# A nanobody against an EthD family reductase

The target was an EthD family reductase from the Terrabacteria group, possibly a single domain of a larger protein.

Target sequence: MIRIIGTAYKRDDFTPEAFMRYWLEVHGPLSARRPGLRGYVVSEVIRKIQGELETEAFVEQWFDDEDAYAQARQSAEASAAWADLERYAKPAGTFWILKEHVLIPPPLTTGSMLG

Starting nanobody: QVQLQESGGGLVQAGGSLRLSCAVSGSIYKILVMDWYRQAPGKQRELVASLLIDDITKYADSVKGRFTITRDNAKNTVYLQMNSLKPEDTAVYYCHALARTRSGPRLLGGYWGQGTQVTVSS

Predicted complex (target, then binder):
């Protein structure tokens, strides 16, 4: 299991609220169709406590491995999600593939399906 | 089901104007995005204009300042006002929508019109 984390930047003519509403109502449902996606979480930044990095939200994605992620990126569903991303976001997001080192297990979550 | 029908294409001289219309019909719960795409012969289809939530718009750089996307919610119709037309604007123009239907679970779907030809002569 691998995790990808990314940053996201709204267009200047979106409010943060409109950006998140579009993501949850339109972009999220399209992007969630990508094959091999095991988890998909959007974490809206409420406020920055400290530091220089700016982002509207963090997006996290789970795949079985890097081959599954590479196949998903080549899918028709990914092409559709990329095309939609250009409608509401700047193309300036930075993405990392993460290796987790669990010191304390995260709390159990019951995720909601985006409708 | 949702259906899109374009109209308003035709032949126009360079510097002229056209207004394209896209009428949306069928079992529509909510239209979330309306787009105009175009495809010139031998080229890939490209996004021309989008009308998003809260009437936020996006335009291709090649049409900024010349084209305007608007809608009439009472008629379920989207317009593309095209001014200062150039021969390079010659293409088939397609209406596209991302919408939820009234039937079933109101799934988000993508819908295409049949296209309307725009020809700009020099």
């Amino acid at each position: 299991m691998i995790r990808i984390i990314g940053t996201a930047y709204k267009r200047d003519d979106f409010t943060p609220e409109a950006f998140m509403r579009y993501w949850l109502e339109v972009h999220g449902p399209l992007s969630a169709r990508r094959p091999g996606l095991r988890g998909y979480v959007v974490s809206e930044v409420i406020r920055k406590i400290q530091g220089e990095l700016e982002t509207e939200a963090f997006v996290e994605q789970w795949f079985d491995d890097e081959d599954a992620y590479a196949q998903a990126r080549q899918s028709a569903e990914a092409s559709a999600a990329w095309a939609d991303l250009e409608r509401y976001a700047k193309p300036a997001g930075t993405f990392w593939i993460l290796k987790e080192h669990v010191l304390i297990p995260p709390p159990l979550t019951t995720g909601s399906m985006l409708g | 089901q949702v259906q899109l029908q374009e109209s308003g294409g035709g032949l126009v001289q360079a510097g002229g104007s056209l207004r394209l219309s896209c009428a949306v019909s069928g079992s529509i719960y909510k239209i979330l995005v309306m787009d105009w795409y175009r495809q010139a012969p031998g080229k890939q289809r490209e996004l021309v204009a989008s009308l998003l939530i809260d009437d936020i718009t996006k335009y291709a750089d090649s049409v900024k300042g010349r084209f305007t996307i608007t809608r009439d919610n009472a008629k379920n119709t989207v317009y593309l006002q095209m001014n200062s037309l150039k021969p390079e604007d010659t293409a088939v123009y397609y209406c596209h929508a991302l919408a939820r239907t009234r039937s079933g679970p109101r799934l988000l779907g993508g819908y295409w019109g049949q296209g309307t030809q725009v020809t700009v002569s020099s």

Numbering runs sequentially along each chain, without an antibody scheme. The site on the target was mostly helical, with A18, R21, Y22, E25, V26, P29, L30 and R33 in one stretch and E86 and R87 in another. Loop residues R11, D13 and F14 completed it.

Every structure and outcome here was computed, and none was measured. We'll follow the mutants in order, comparing each with the baseline, the best design up to that point. All replacements were in the nanobody.

## K30Y, T57S, K58T and L98I

We begin with K30Y in CDR1, T57S and K58T in CDR2, and L98I in CDR3, which together ranked far lower than the starting design. No binding arrangement could be modelled with confidence. The nanobody's K30 had formed a salt bridge with target E25, T57 a backbone hydrogen bond to target R11, and K58 contacts with target E86 and R87. L98 had only grazed the surface. Removing both lysines may have mattered, but we cannot separate the replacements.

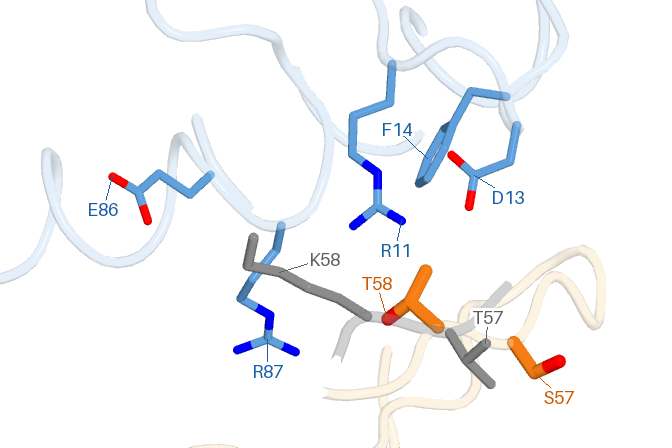
K58T and T57S are shown near target R11, D13, F14, E86 and R87, with old side chains gray, new ones orange and target residues blue. In every panel, a dashed line is a polar contact in that particular model; the description keeps to bonds found in a majority of the models.

## L32I

L32I, in CDR1, also ranked far lower. The leucine had rested against target V26, whereas the mutant had no reliable placement on the target. Isoleucine is just as hydrophobic but branches right beside the backbone, so shape is the likelier problem.

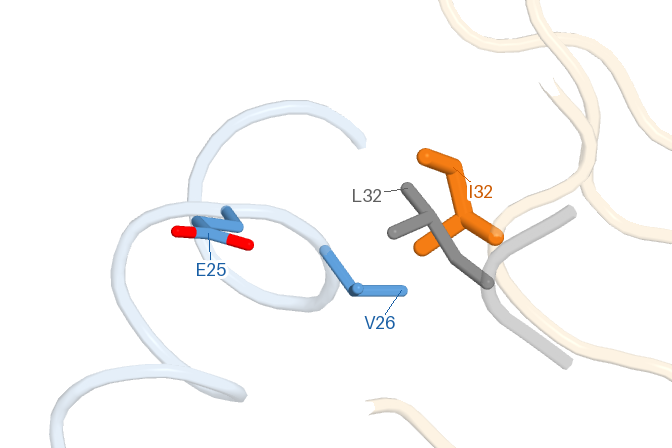
L32I is shown with target E25 and V26.

## S50K

With S50K in CDR2, the design fell far below the baseline, and its position on the target became uncertain. The serine had sat at the edge of target R87. A lysine there would plausibly crowd that arginine and repel its positive charge.

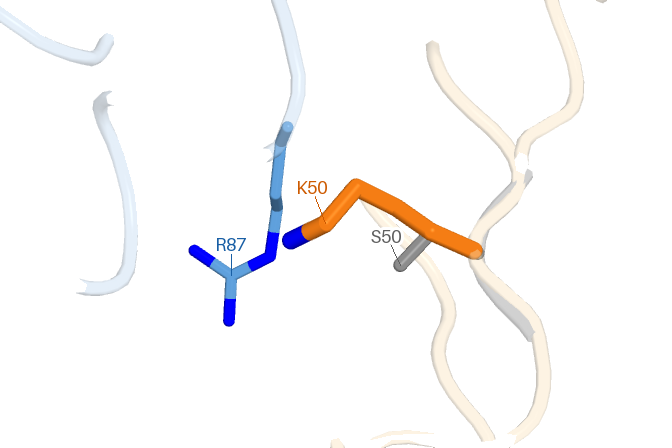
S50K is overlaid on the baseline pose beside target R87.

## D35G

Replacing the CDR1 aspartate with glycine, D35G, gave a far lower ranking. D35 had formed a salt bridge with target R87, which glycine cannot do. No dependable complex emerged, suggesting that this charge pair helped anchor the nanobody.

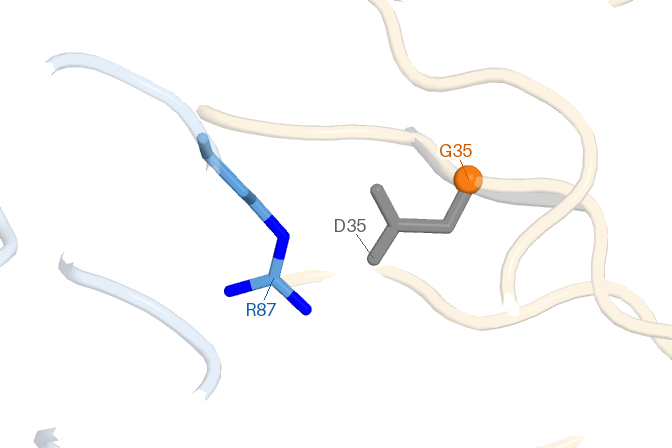
D35G is superimposed on the baseline pose near target R87.

## L32F

L32F ranked about level with the baseline. The phenylalanine kept the leucine's contact with target V26 and also reached target E25. So this position could accommodate a ring, although the added contact brought no clear predicted benefit, and we stayed with leucine.

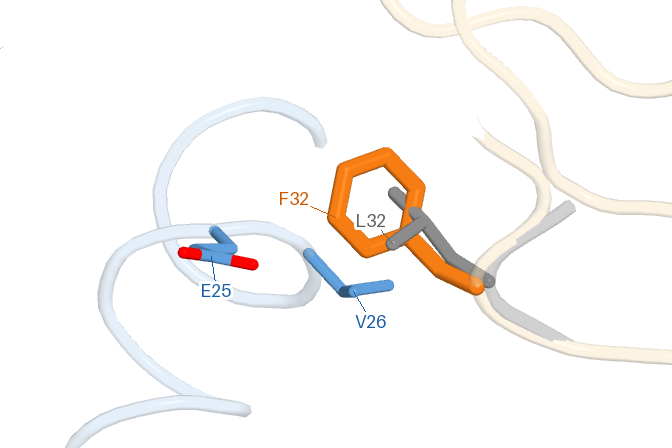
L32F appears alongside target E25 and V26.

## L108G

In CDR3, L108G ranked lower. The leucine had covered target V26 and L30 and made a backbone hydrogen bond to target R33, while glycine merely brushed R33.

CDR2 contacts shifted too. The nanobody's T57 lost its bond to target R11, and K58 traded its bond to the target E86 backbone for a salt bridge with D13, close to the like charge of R11. Nanobody S50 gained a hydrogen bond to target R87. Apparently these gains could not make up for the losses.

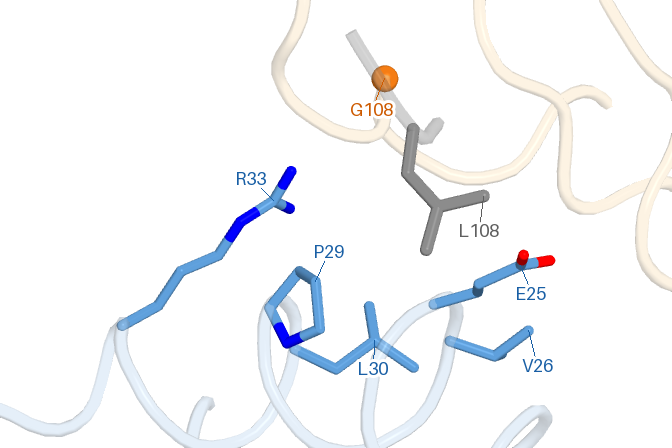
L108G is shown with target E25, V26, P29, L30 and R33.

## D35S

D35S landed far below the baseline, with no trustworthy model of the complex. Serine can form hydrogen bonds, but it lacks the charge that aspartate had offered target R87. Polarity alone seemed insufficient, and the starting design remained our baseline.

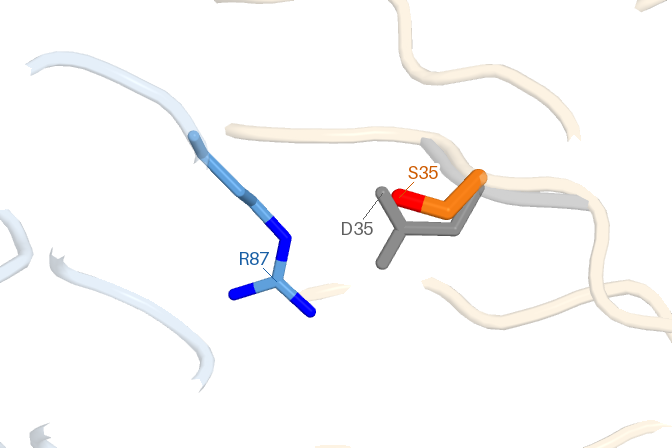
D35S is laid over the baseline pose next to target R87.

## V33P, K58W, L98Y and G110S

This mutant combined V33P in CDR1, K58W in CDR2, and L98Y and G110S in CDR3. It ranked higher and became the baseline.

Proline kept the valine's contacts with target Y22 and V26. Tryptophan lay against target R87, giving up the lysine's contacts with E86. Where L98 had skimmed the surface, tyrosine settled against target L30. Position 110 had no persistent contact before or after, and the nanobody's framework Y37 lost its hydrogen bond to target R87. Better packing or a stiffer CDR1 could explain the gain, but this comparison credits no single replacement.

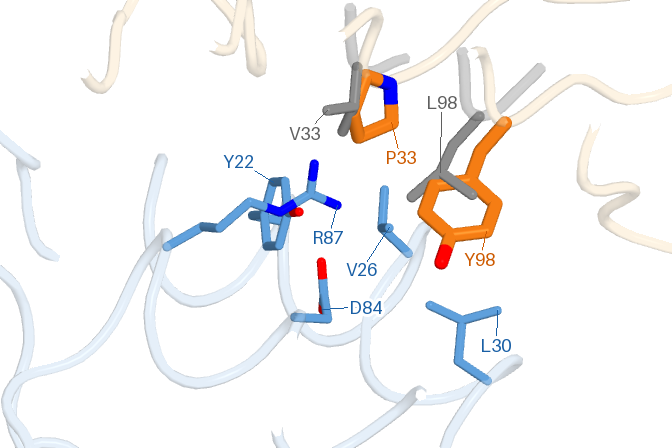
V33P and L98Y are shown among target Y22, V26, L30, D84 and R87.

## D35F

On the new baseline, D35F ranked far lower and could not be placed reliably. Neither glycine, serine nor phenylalanine had now substituted for the aspartate. Given how much they differ in size, their shared inability to form a salt bridge with target R87 is the simplest explanation.

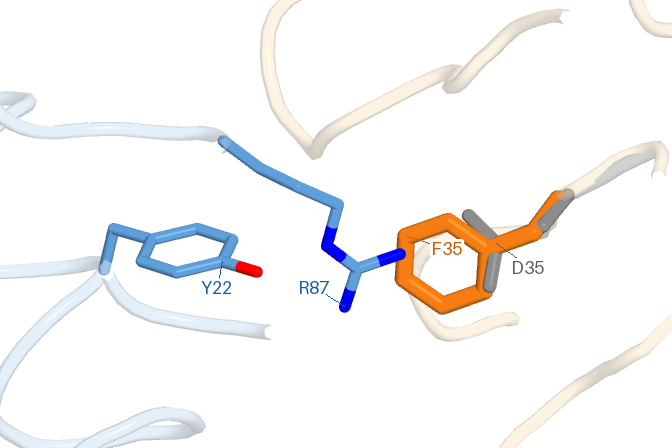
D35F is overlaid on the baseline pose with target Y22 and R87.

## I53L, Y98A, R100N and L108F

Next came I53L in CDR2 with Y98A, R100N and L108F in CDR3, and the ranking dropped far lower. The binding geometry was left unresolved. The nanobody's I53 had leaned on target R21 and Y22, Y98 on L30, and L108 on V26 and L30, while R100 had hydrogen-bonded to the target E25 backbone. Much of the contact with that helical stretch was altered at once, so no individual cause stands out.

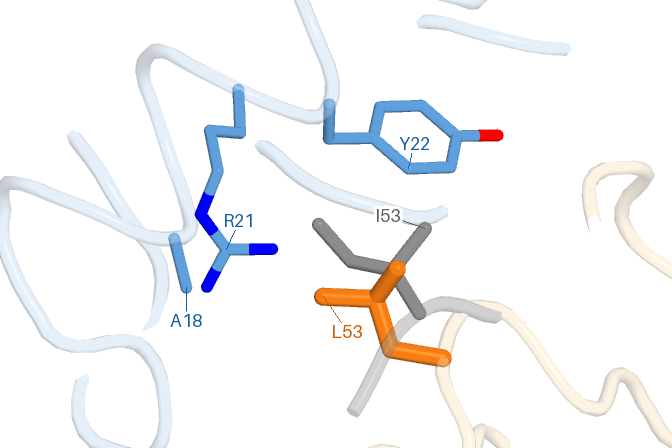
I53L is superimposed on the baseline pose near target A18, R21 and Y22.

## S50K

Tested in this background, S50K again ranked far lower. Here the serine had been hydrogen-bonded to target R87, and the lysine version gave no convincing complex. Seeing this in both backgrounds strengthens the inference that a long, positive side chain fits poorly beside that arginine.

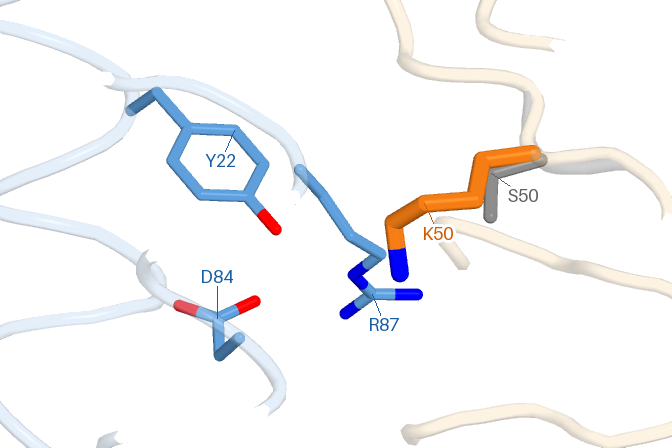
S50K is laid over the baseline pose with target Y22, D84 and R87.

## K30L

K30L ranked lower than the baseline. The lysine's salt bridge with target E25 disappeared, and leucine found no lasting contact in its place. Elsewhere, the nanobody's Y37 regained its bond to target R87, while L52 lost touch with target Y22. The charge pair thus appeared useful, though a complex could still be modelled without it.

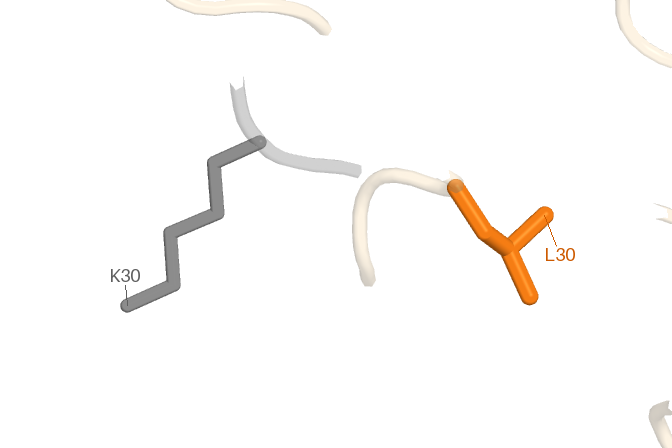
K30L is shown with the old binder laid onto the new pose, with no target residue close enough to draw.

## S50M, L52A, I56N and L108R

The combination of S50M, L52A and I56N in CDR2 with L108R in CDR3 came out far lower. No well-defined pose was found. The nanobody's S50 had hydrogen-bonded to target R87, L52 had touched F14, Y22 and R87, and I56 had touched D13 and F14. The replacements reduced hydrophobic bulk by target F14 and put a positive charge near target R33, where leucine had covered V26 and L30. Any of these changes might have contributed.

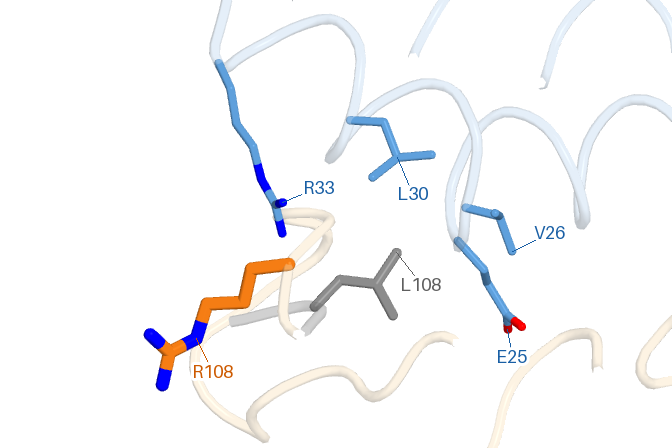
L108R is overlaid on the baseline pose near target E25, V26, L30 and R33.

## L32Y

L32Y ranked higher and was carried forward. Leucine had contacted only target V26, but tyrosine spread across Y22, E25 and V26 and hydrogen-bonded to E25. Recall that phenylalanine, the same ring without a hydroxyl, had made little difference. That points to the hydrogen bond as the advantage, although phenylalanine was tested on an earlier baseline.

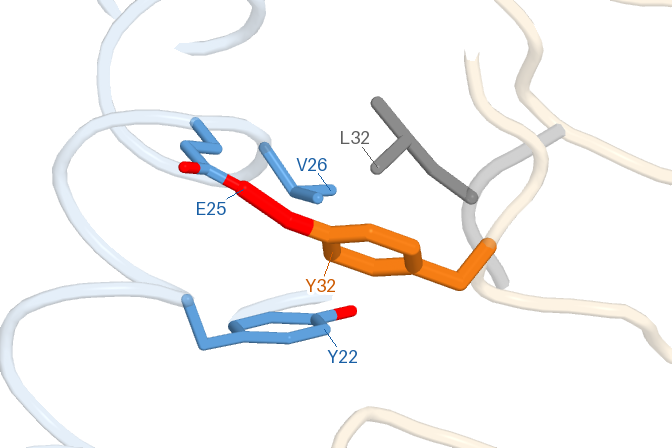
L32Y is shown with target Y22, E25 and V26.

## L52V

Shortening a CDR2 side chain with L52V ranked higher and gave us a new baseline. Valine touched the same target residues as leucine: F14, Y22 and R87. Around target R87, the nanobody's Y37 regained its hydrogen bond, while S50 lost its own and W58 lost contact. The smaller side chain may have let the arginine settle differently, but the contacts do not clearly explain the gain.

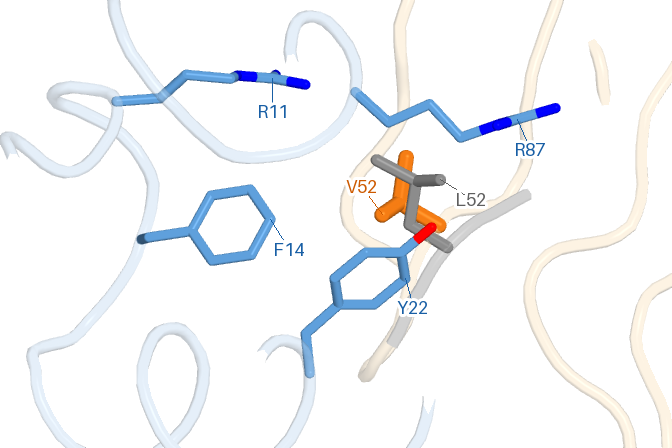
L52V appears with target R11, F14, Y22 and R87.

## Y32I, P33E, I53V and T57S

Y32I and P33E in CDR1, together with I53V and T57S in CDR2, ranked far lower. The mutant had no credible docking position. Isoleucine could not reproduce the tyrosine's hydrogen bond to target E25, and had fared badly here before. Glutamate introduced a charge where proline had nestled against target Y22, V26 and R87. The nanobody's I53 had contacted target F14, R21 and Y22, and T57 had bonded through the backbone to R11. The separate effects remain unknown.

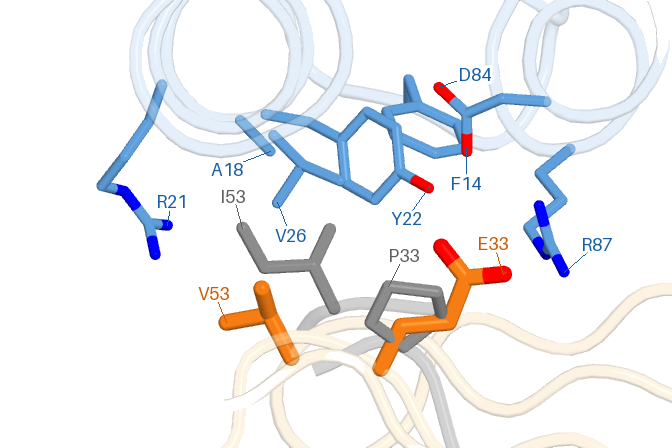
I53V and P33E are superimposed on the baseline pose near target F14, R21, Y22, V26 and R87.

## S50A

S50A removed only a hydroxyl, yet ranked far lower. Serine and alanine both made only glancing contact with target R87, and the nanobody's Y32 even gained packing against target E25. These contacts do not account for the drop. The hydroxyl may have supported the nanobody's own structure, but that is conjecture.

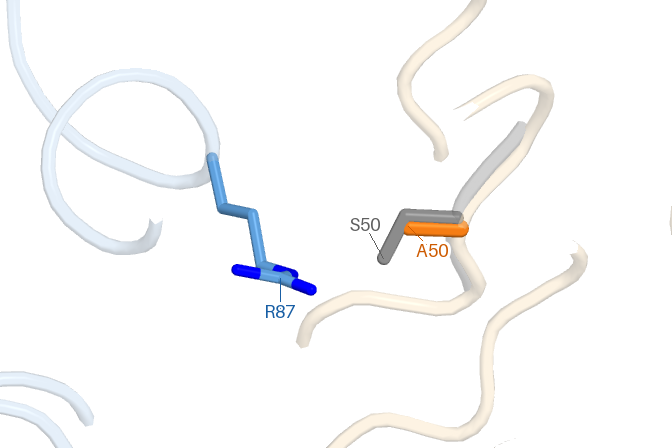
S50A is shown beside target R87.

## P33V

Restoring the original valine with P33V put the design far lower than the baseline. Valine kept the proline's contacts with target Y22 and R87 but lost V26, and the nanobody's framework L47 lost contact with target R87. New packing of nanobody Y32 against target E25, and of I53 against target A18, did not compensate. This comparison isolated the proline's value in this background, perhaps because its ring held CDR1 in a suitable shape.

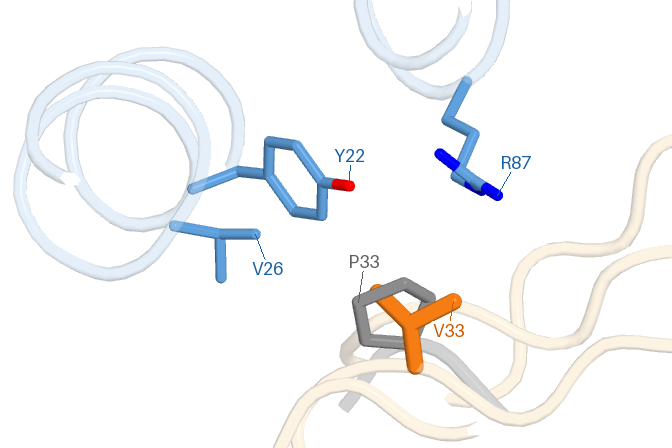
P33V is shown with target Y22, V26 and R87.

## What this target wants

The best design overall carried L32Y, V33P, L52V, K58W, L98Y and G110S. It ranked far higher than the start, and its interface was predicted with confidence.

Final nanobody: QVQLQESGGGLVQAGGSLRLSCAVSGSIYKIYPMDWYRQAPGKQRELVASLVIDDITWYADSVKGRFTITRDNAKNTVYLQMNSLKPEDTAVYYCHAYARTRSGPRLLGSYWGQGTQVTVSS

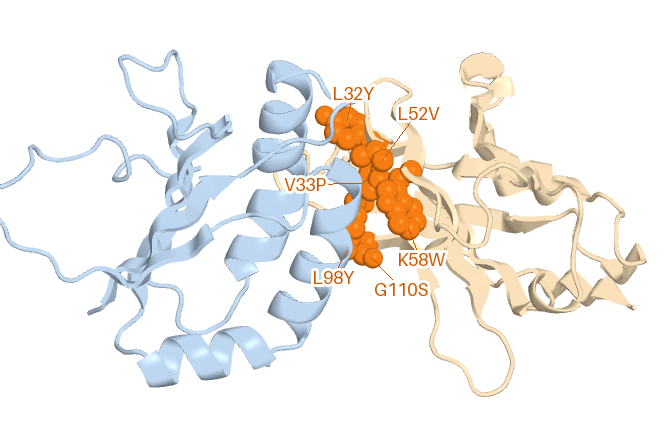
The whole final complex is shown with the target pale blue, the binder pale orange and side chains that differ from the start as orange spheres.

The predictions favored complementary charges, above all nanobody D35 opposite target R87, supported by K30 opposite target E25. Nanobody D54 also paired with target R21, though it was never varied.

Between those charges, they favored closely fitted side chains. On the nanobody, that meant tyrosine at 32 to reach target E25 and V26, proline at 33 against target Y22 and V26, and a compact valine at 52 among target F14, Y22 and R87. Leucine at 108 covered target V26, P29 and L30. Nanobody I53, I56 and Y98 added packing, and T57 and R100 added hydrogen bonds involving backbone atoms, but none of these was tested alone.

The predictions argued against neutral replacements for nanobody D35 or K30, isoleucine at 32, a return to valine at 33, and glycine at 108. At position 50 they favored keeping serine and avoiding both lysine and alanine, even though its contact with the target looked slight.